The target is a THUMP domain-containing protein from Nitrososphaerota.

Target sequence: MNSGRKEKDLSKKLISLDLDEGIRIEHQSQPKKLFINRNACGNFVAQLIDKEKNQNSEINNIQYFSSDVEVLEYVKSRFNKNFSISLY

Starting binder sequence: MSKYEKIYQEFIEELKKRGFKVYVLEDGEPFKFPEEKNEVYIMMHRKDGELVSITIDASDEVMDKVKKIRKRFVRKLRQ

Here is the predicted structure of the unmutated complex.
Amino acid sequence: MNSGRKEKDLSKKLISLDLDEGIRIEHQSQPKKLFINRNACGNFVAQLIDKEKNQNSEINNIQYFSSDVEVLEYVKSRFNKNFSISLY
Amino acid sequence: MSKYEKIYQEFIEELKKRGFKVYVLEDGEPFKFPEEKNEVYIMMHRKDGELVSITIDASDEVMDKVKKIRKRFVRKLRQ
């Protein structure tokens, strides 16, 4: 189980995330993805897509965070196992 | 159209020229996971009508390629 190492890796990527960068976090076994973009004010815009909720309610899955710590807590609340990280 | 939006439109056209199936979404449109390796989903995030960020989803291999291509287009903003 590598969750602690994945959390450190995510924290480093969030701290270094620039205006034109984003992160995709994929759940390993559930149809769930989280996308994190850094806006011009330095805030994080997070969009959670969870296909177990396959209704057209995805607009309510957008959240704003002011710090990488808040984003990390949000990820931990949604992804309690291994997840993969892709930069874009 | 803003300079940022023009750059991202050029980026989208480059992806299409390279043979990717590009789907461009706006707020409120249904979200669908990529099913084929050549699919690229681009979600436009706007505030007060202005493009402020994009989200990109694709297969892992395509994500790496798209990131490199996007960086070339974004670099044009800094010239």
């Amino acid at each position: 189980m590598n969750s602690g190492r994945k959390e450190k890796d995510l924290s480093k990527k969030l701290i270094s995330l620039d205006l034109d960068e984003g992160i995709r976090i994929e759940h390993q076994s559930q149809p769930k993805k989280l996308f994190i973009n850094r806006n011009a004010c330095g805030n994080f815009v997070a969009q959670l897509i969870d296909k177990e909720k396959n209704q057209n309610s995805e607009i309510n899955n957008i959240q704003y965070f002011s710090s990488d710590v808040e984003v990390l807590e949000y990820v931990k609340s949604r992804f309690n196992k291994n997840f993969s990280i892709s930069l874009y | 159209m803003s300079k940022y939006e023009k750059i991202y439109q050029e980026f989208i056209e480059e992806l299409k020229k390279r043979g990717f199936k590009v789907y461009v979404l706006e707020d409120g449109e249904p979200f669908k996971f990529p099913e084929e390796k050549n699919e690229v989903y681009i979600m436009m995030h706007r505030k007060d009508g202005e493009l402020v960020s994009i989200t990109i989803d694709a297969s892992d291999e395509v994500m790496d390629k798209v990131k490199k291509i996007r960086k070339r287009f974004v670099r044009k903003l800094r010239q």

Every structure and outcome that follows is computed, from predicted complexes evaluated at the interface, and none is measured.

## Trial 1: P30D/R70N

We begin with the starting binder as the template, our best design so far. Its loop residue P30 grazes target N56, while R70, in helix 2, hydrogen-bonds to the backbone of target D20 and Y88 and leans on Y88. Should the binder carry P30D/R70N, its predicted affinity falls. D30 gains a salt bridge to target K51, but N70 loses hold of the target. Asparagine may be too short, though the two substitutions cannot be judged separately.

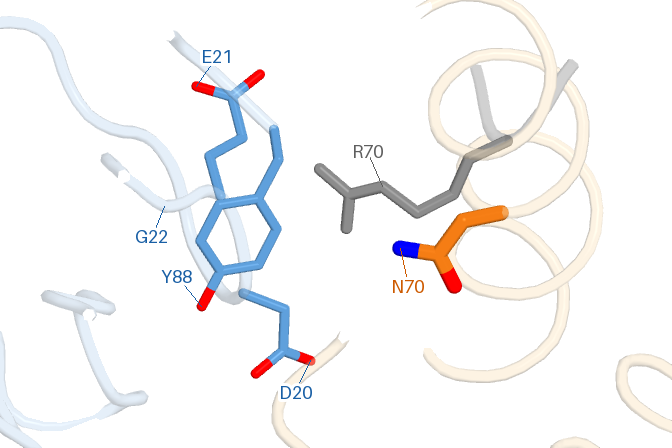
R70N near target D20, G22 and Y88, with the old side chain gray, the new one orange and target residues blue. These views use one predicted model apiece and draw its polar contacts as dashes; some don't hold up in repeat predictions, and the text doesn't count them.

## Trial 2: D57Y/K67E

Binder D57, on strand 3, forms salt bridges with target R24 and K33 and lies against F35. Binder K67, in helix 2, rests on target L87 and Y88. Scoring of the modelled D57Y/K67E complex places it below the template. The pose shifts: Y57 keeps F35 and hydrogen-bonds to target Q47, but the salt bridges vanish, and E67 sits near the like charge of target E21. Either mismatch could be responsible.

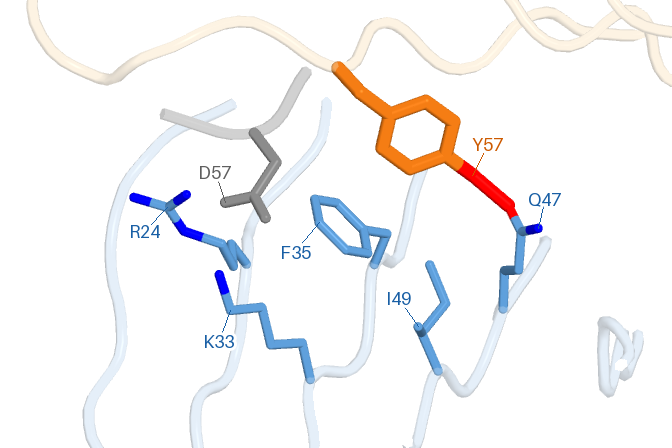
D57Y with target R24, K33, F35 and Q47.

## Trial 3: F33S

The binder's loop residue F33 nestles among target P31, K33, I49 and K51. After F33S, the predicted interface is plausibly less stable. Serine hydrogen-bonds to target K51, but that seems poor compensation for a ring covering nonpolar side chains and the greasy stems of lysines.

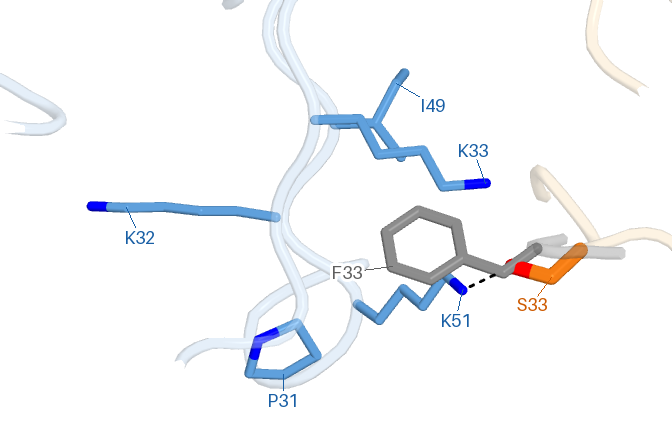
F33S among target P31, K33, I49 and K51.

## Trial 4: K68E

Binder K68, in helix 2, has no lasting contact with the target. If the binder takes on K68E, its predicted engagement will likely be preserved. Glutamate finds no partner either, which probably explains why reversing the charge matters so little. We keep the template.

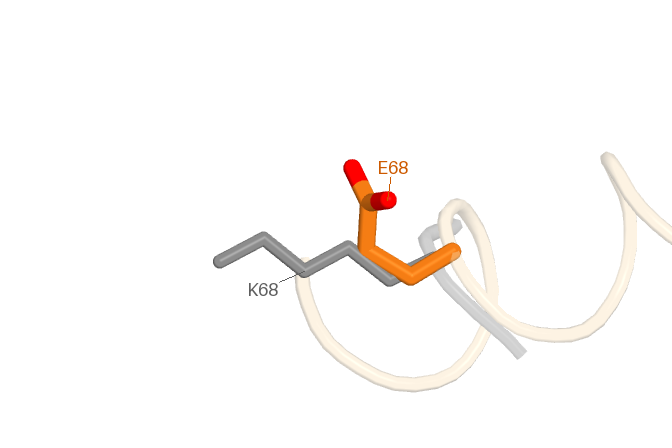
K68E, with no target residue near enough to draw.

## Trial 5: M63F

Binder M63, also in helix 2, lies against target R24 and Y88. With M63F, affinity is expected to fall. The ring keeps those neighbors and adds target S86 and L87, so the contacts alone do not explain the decline. Perhaps flexible methionine fits this space better than a rigid ring.

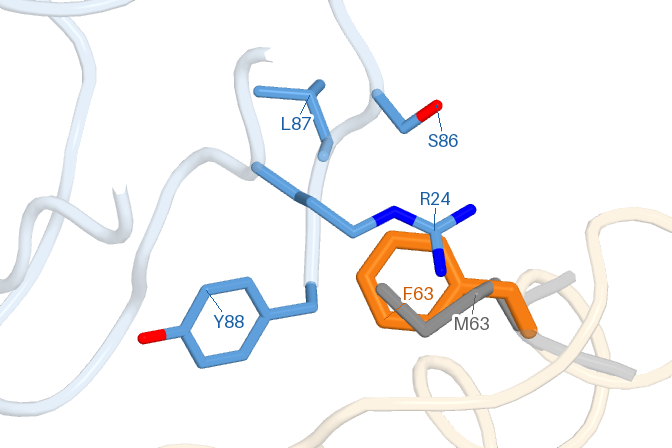
M63F with target R24, S86, L87 and Y88.

## Trial 6: V52T

Binder V52, on strand 3, makes no persistent contact with the target. The computed score for V52T places it above the template. T52 settles against target N39, and its backbone hydrogen-bonds to that of A40. Elsewhere, binder M43 comes to rest on target Q47. Threonine keeps valine's strand-friendly branched shape, and its polarity may let the strand lie closer to the target. V52T joins the template.

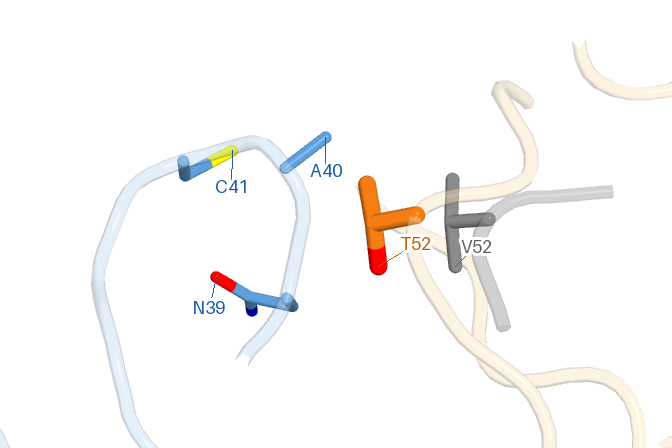
V52T beside target N39, A40 and C41.

## Trial 7: T52V/T55W

Binder T52 has the contacts with target N39 and A40 we just saw. Along the same strand, T55 touches target F35 and hydrogen-bonds to N37 and Q47. After T52V/T55W, the modelled interface is plausibly as stable as before.

V52 gives up its contacts, while W55 spreads over target F35, V45, A46, Q47 and Y88 and hydrogen-bonds to the F35 backbone. This variant is simply the starting binder plus T55W, so tryptophan appears to make up for the reversion. The template stays.

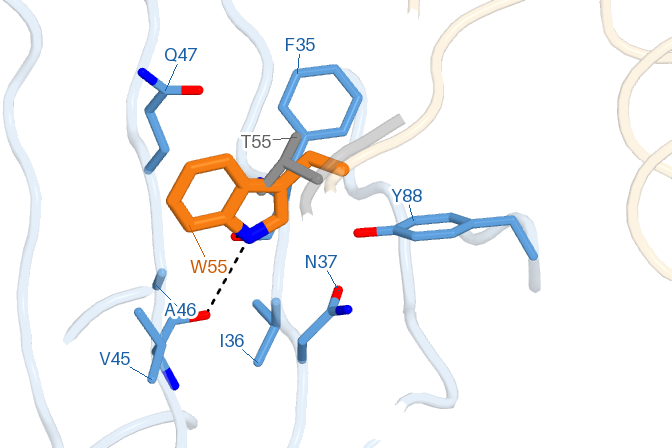
T55W with target F35, N37, V45, Q47 and Y88.

## Trial 8: D60W

Binder D60, in helix 2, forms a salt bridge with target R24, close to the like charge of E26. If the binder takes on D60W, its predicted engagement will likely be severely impaired. Tryptophan only brushes R24, and binder M63 loses that residue too. Pairing with the arginine seems worth much more than escaping the glutamate, and the added bulk may also interfere.

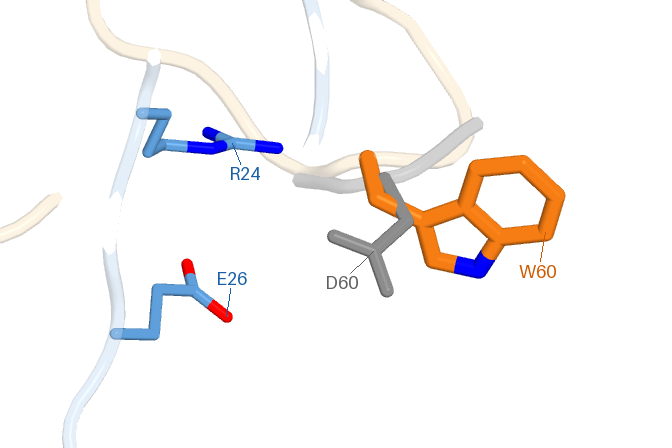
D60W beside target R24 and E26.

## Trial 9: K32Y

The binder's K32 sits in a loop, without a stable target partner. Should the binder carry K32Y, its predicted affinity holds steady. Tyrosine makes no lasting contact either, so lying between interface residues is apparently not enough to make a position matter. We leave the template as it is.

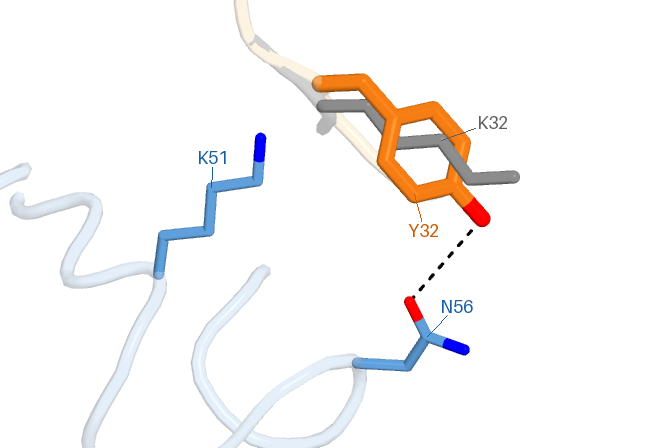
K32Y with target K51 and N56.

## Trial 10: Y8F/F31Y

Binder Y8, in helix 1, skims target D20, and the binder's loop residue F31 lies on target F35 and I49. Scoring of the predicted Y8F/F31Y complex puts it far below the template. F8 has no regular partner, and Y31 keeps I49 but loses F35. A hydroxyl may be unwelcome on that nonpolar patch, although removing the one at position 8 could also contribute.

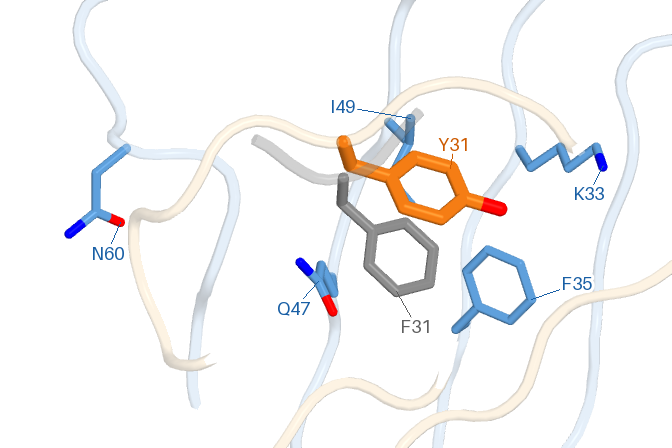
F31Y with target F35, Q47 and I49.

## Trial 11: M43H

Binder M43, on strand 2, rests on target Q47. After M43H, the computed interface is plausibly much less stable. Histidine still touches Q47 and even adds a hydrogen bond to it, so the contacts offer no clear explanation. One possibility is that burying a polar ring costs more than that bond repays.

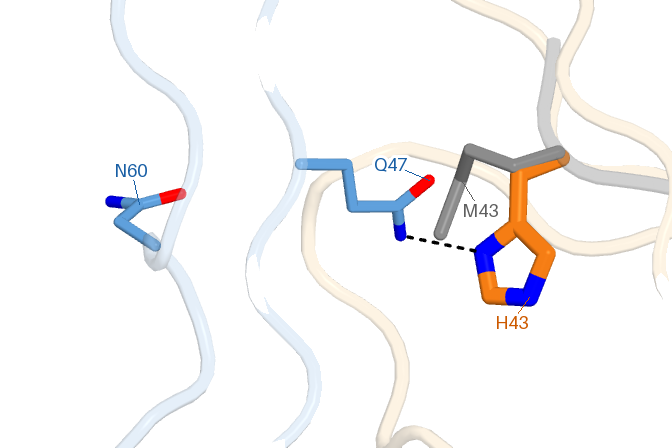
M43H near target Q47 and N60.

## Trial 12: Y4I/T55K

Binder Y4, in helix 1, touches and hydrogen-bonds to target D20. Binder T55 still lies on target F35, bonding to N37 and Q47. If the binder takes on Y4I/T55K, its predicted engagement will likely be enhanced.

I4 lets go of the target. K55 lies along target F35, Q47 and Y88 and hydrogen-bonds to Q47, while the backbone of binder F31 gains a bond to target K51. Lysine's long stem may cover this surface well, as tryptophan does, but neither substitution can be credited alone. Both enter the template.

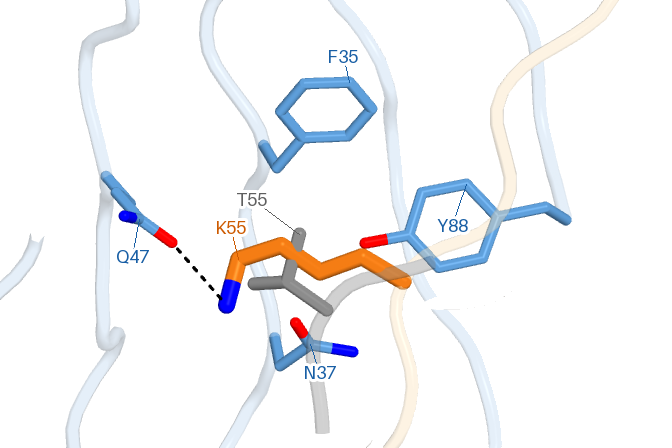
T55K with target F35, N37, Q47 and Y88.

## Trial 13: R78A

Binder R78, near the end of helix 2, makes salt bridges with target D18 and D20. With R78A, affinity is expected to hold steady. Alanine loses both partners, but binder R70 now pairs with target D20. That may compensate, or these peripheral bridges may simply be worth little. R78 stays in the template.

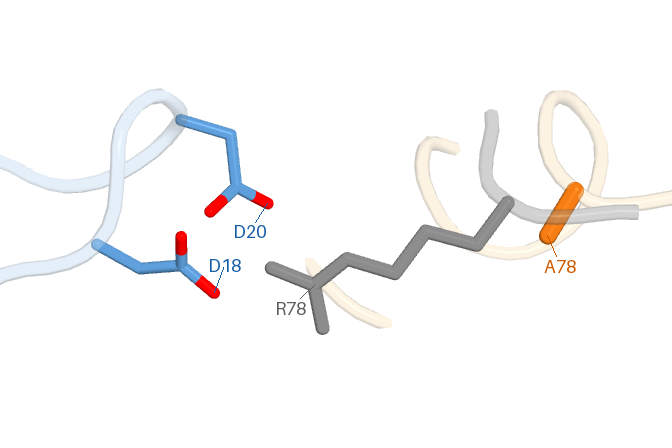
R78A beside target D18 and D20.

## Trial 14: F33Y

We return to binder F33, seated among target P31, K33, I49 and K51. The computed score for F33Y falls far below the template's. Tyrosine hydrogen-bonds to the backbone of target P31, K32 and K51, but no longer packs against P31 or I49, and binder F31 loses its bond to K51. As with serine, polar bonds seem unable to replace phenylalanine's nonpolar fit.

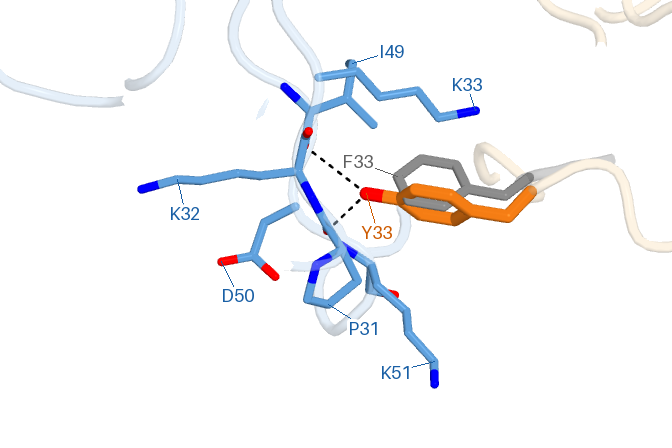
F33Y among target P31, K32, K33, I49 and K51.

## Trial 15: V74I

Binder V74, in helix 2, leans on target D20. After V74I, the predicted interface is plausibly just as stable. Isoleucine touches the same residue, and an extra carbon probably has little to gain beside a charged aspartate. The template keeps valine.

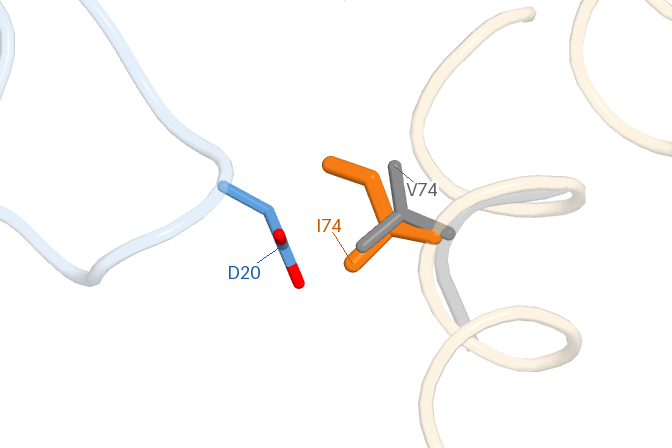
V74I next to target D20.

## Trial 16: D57W/A58W

Binder D57 bridges to target R24 and K33, and the backbone of its loop neighbor A58 hydrogen-bonds to R24. If the binder takes on D57W/A58W, its predicted engagement will likely be badly impaired. No reliable binding arrangement emerges, so we cannot describe new contacts. Lost charge and crowding by the large rings are both reasonable suspects.

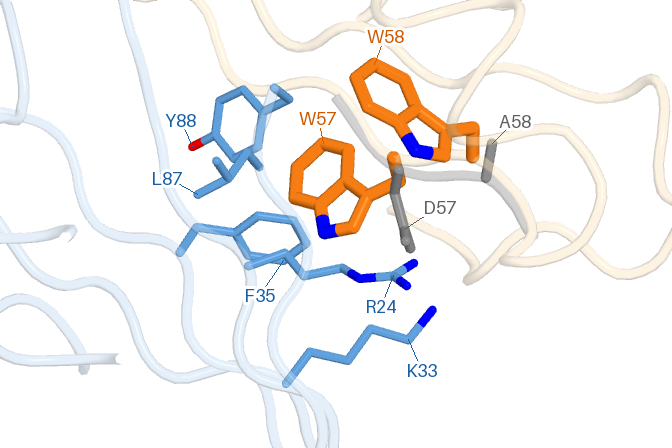
D57W/A58W laid onto the template's pose, with target R24, K33, F35 and Y88.

## Trial 17: P34L

The binder's loop residue P34 makes only glancing contact with target K33. Should the binder carry P34L, its predicted affinity drops sharply. Leucine touches K33 just as lightly, but backbone hydrogen bonds disappear elsewhere, from binder F31 to target K51 and from binder I54 to target N37. Proline's rigidity may hold the loop in a shape that supports the wider interface.

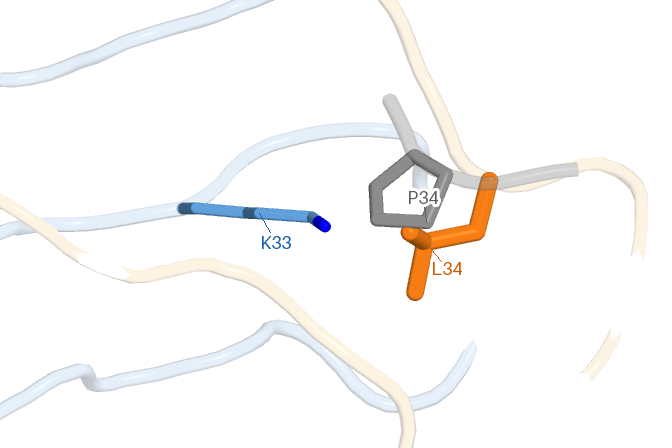
P34L beside target K33.

## Trial 18: R70K

Binder R70 hydrogen-bonds to the backbone of target D20 and Y88 and rests on Y88. Scoring of the modelled R70K complex places it above the template, and we carry it forward.

Lysine keeps the bond to D20 and the packing on Y88, but drops the bond to Y88. Binder Y8 and the I54 backbone gain hydrogen bonds to target D20, and binder M43 reaches target F35, while V74 leaves D20. Unlike asparagine, lysine retains length and positive charge, and its slimmer tip may let the surroundings settle more closely.

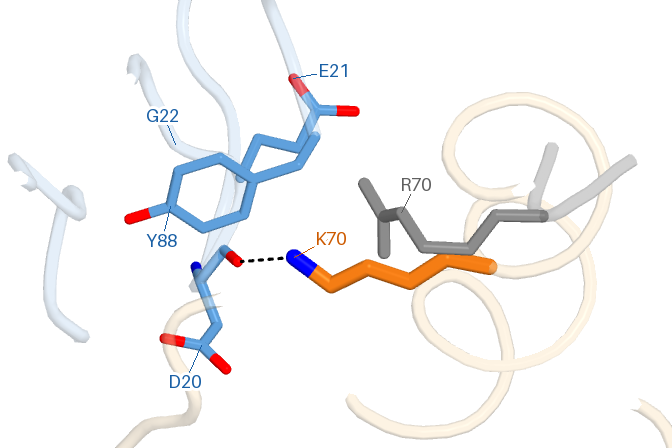
R70K near target D20, G22 and Y88.

## What this target asks of a binder

The best design overall carries Y4I/V52T/T55K/R70K. It is predicted to bind far better than the starting binder, with a confidently modelled interface.

Final binder sequence: MSKIEKIYQEFIEELKKRGFKVYVLEDGEPFKFPEEKNEVYIMMHRKDGELTSIKIDASDEVMDKVKKIKKRFVRKLRQ

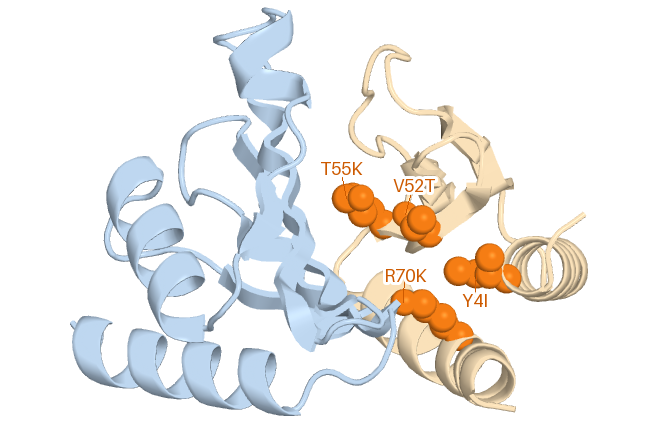
The final complex, with the target pale blue, the binder pale orange and the side chains that differ from the start as orange spheres.

The predictions favor nonpolar cover for the target surface around F35 and I49: phenylalanine at binder positions 31 and 33, methionine at 43, and proline at 34, probably to shape the loop. They favor aspartates at binder 57 and 60, facing target R24 and, for D57, K33 as well. Around target Y88, the preferred binder has I56, flexible M63 and the long stems of K67 and K70, with K70 also reaching the D20 backbone.

On binder strand 3, position 55 appears to suit a long or broad side chain spanning target F35 and Q47. Threonine is favored at 52, although its contacts do not persist in the final model. Binder positions 32, 68, 74 and 78 tolerate the substitutions tried.

The predictions argue against trading the binder's acidic residues for bulky rings, stiffening position 63, or introducing polar groups at 33 and 43, and possibly 31. On this target, an added hydrogen bond or a wider spread of contacts does not by itself mean stronger predicted binding.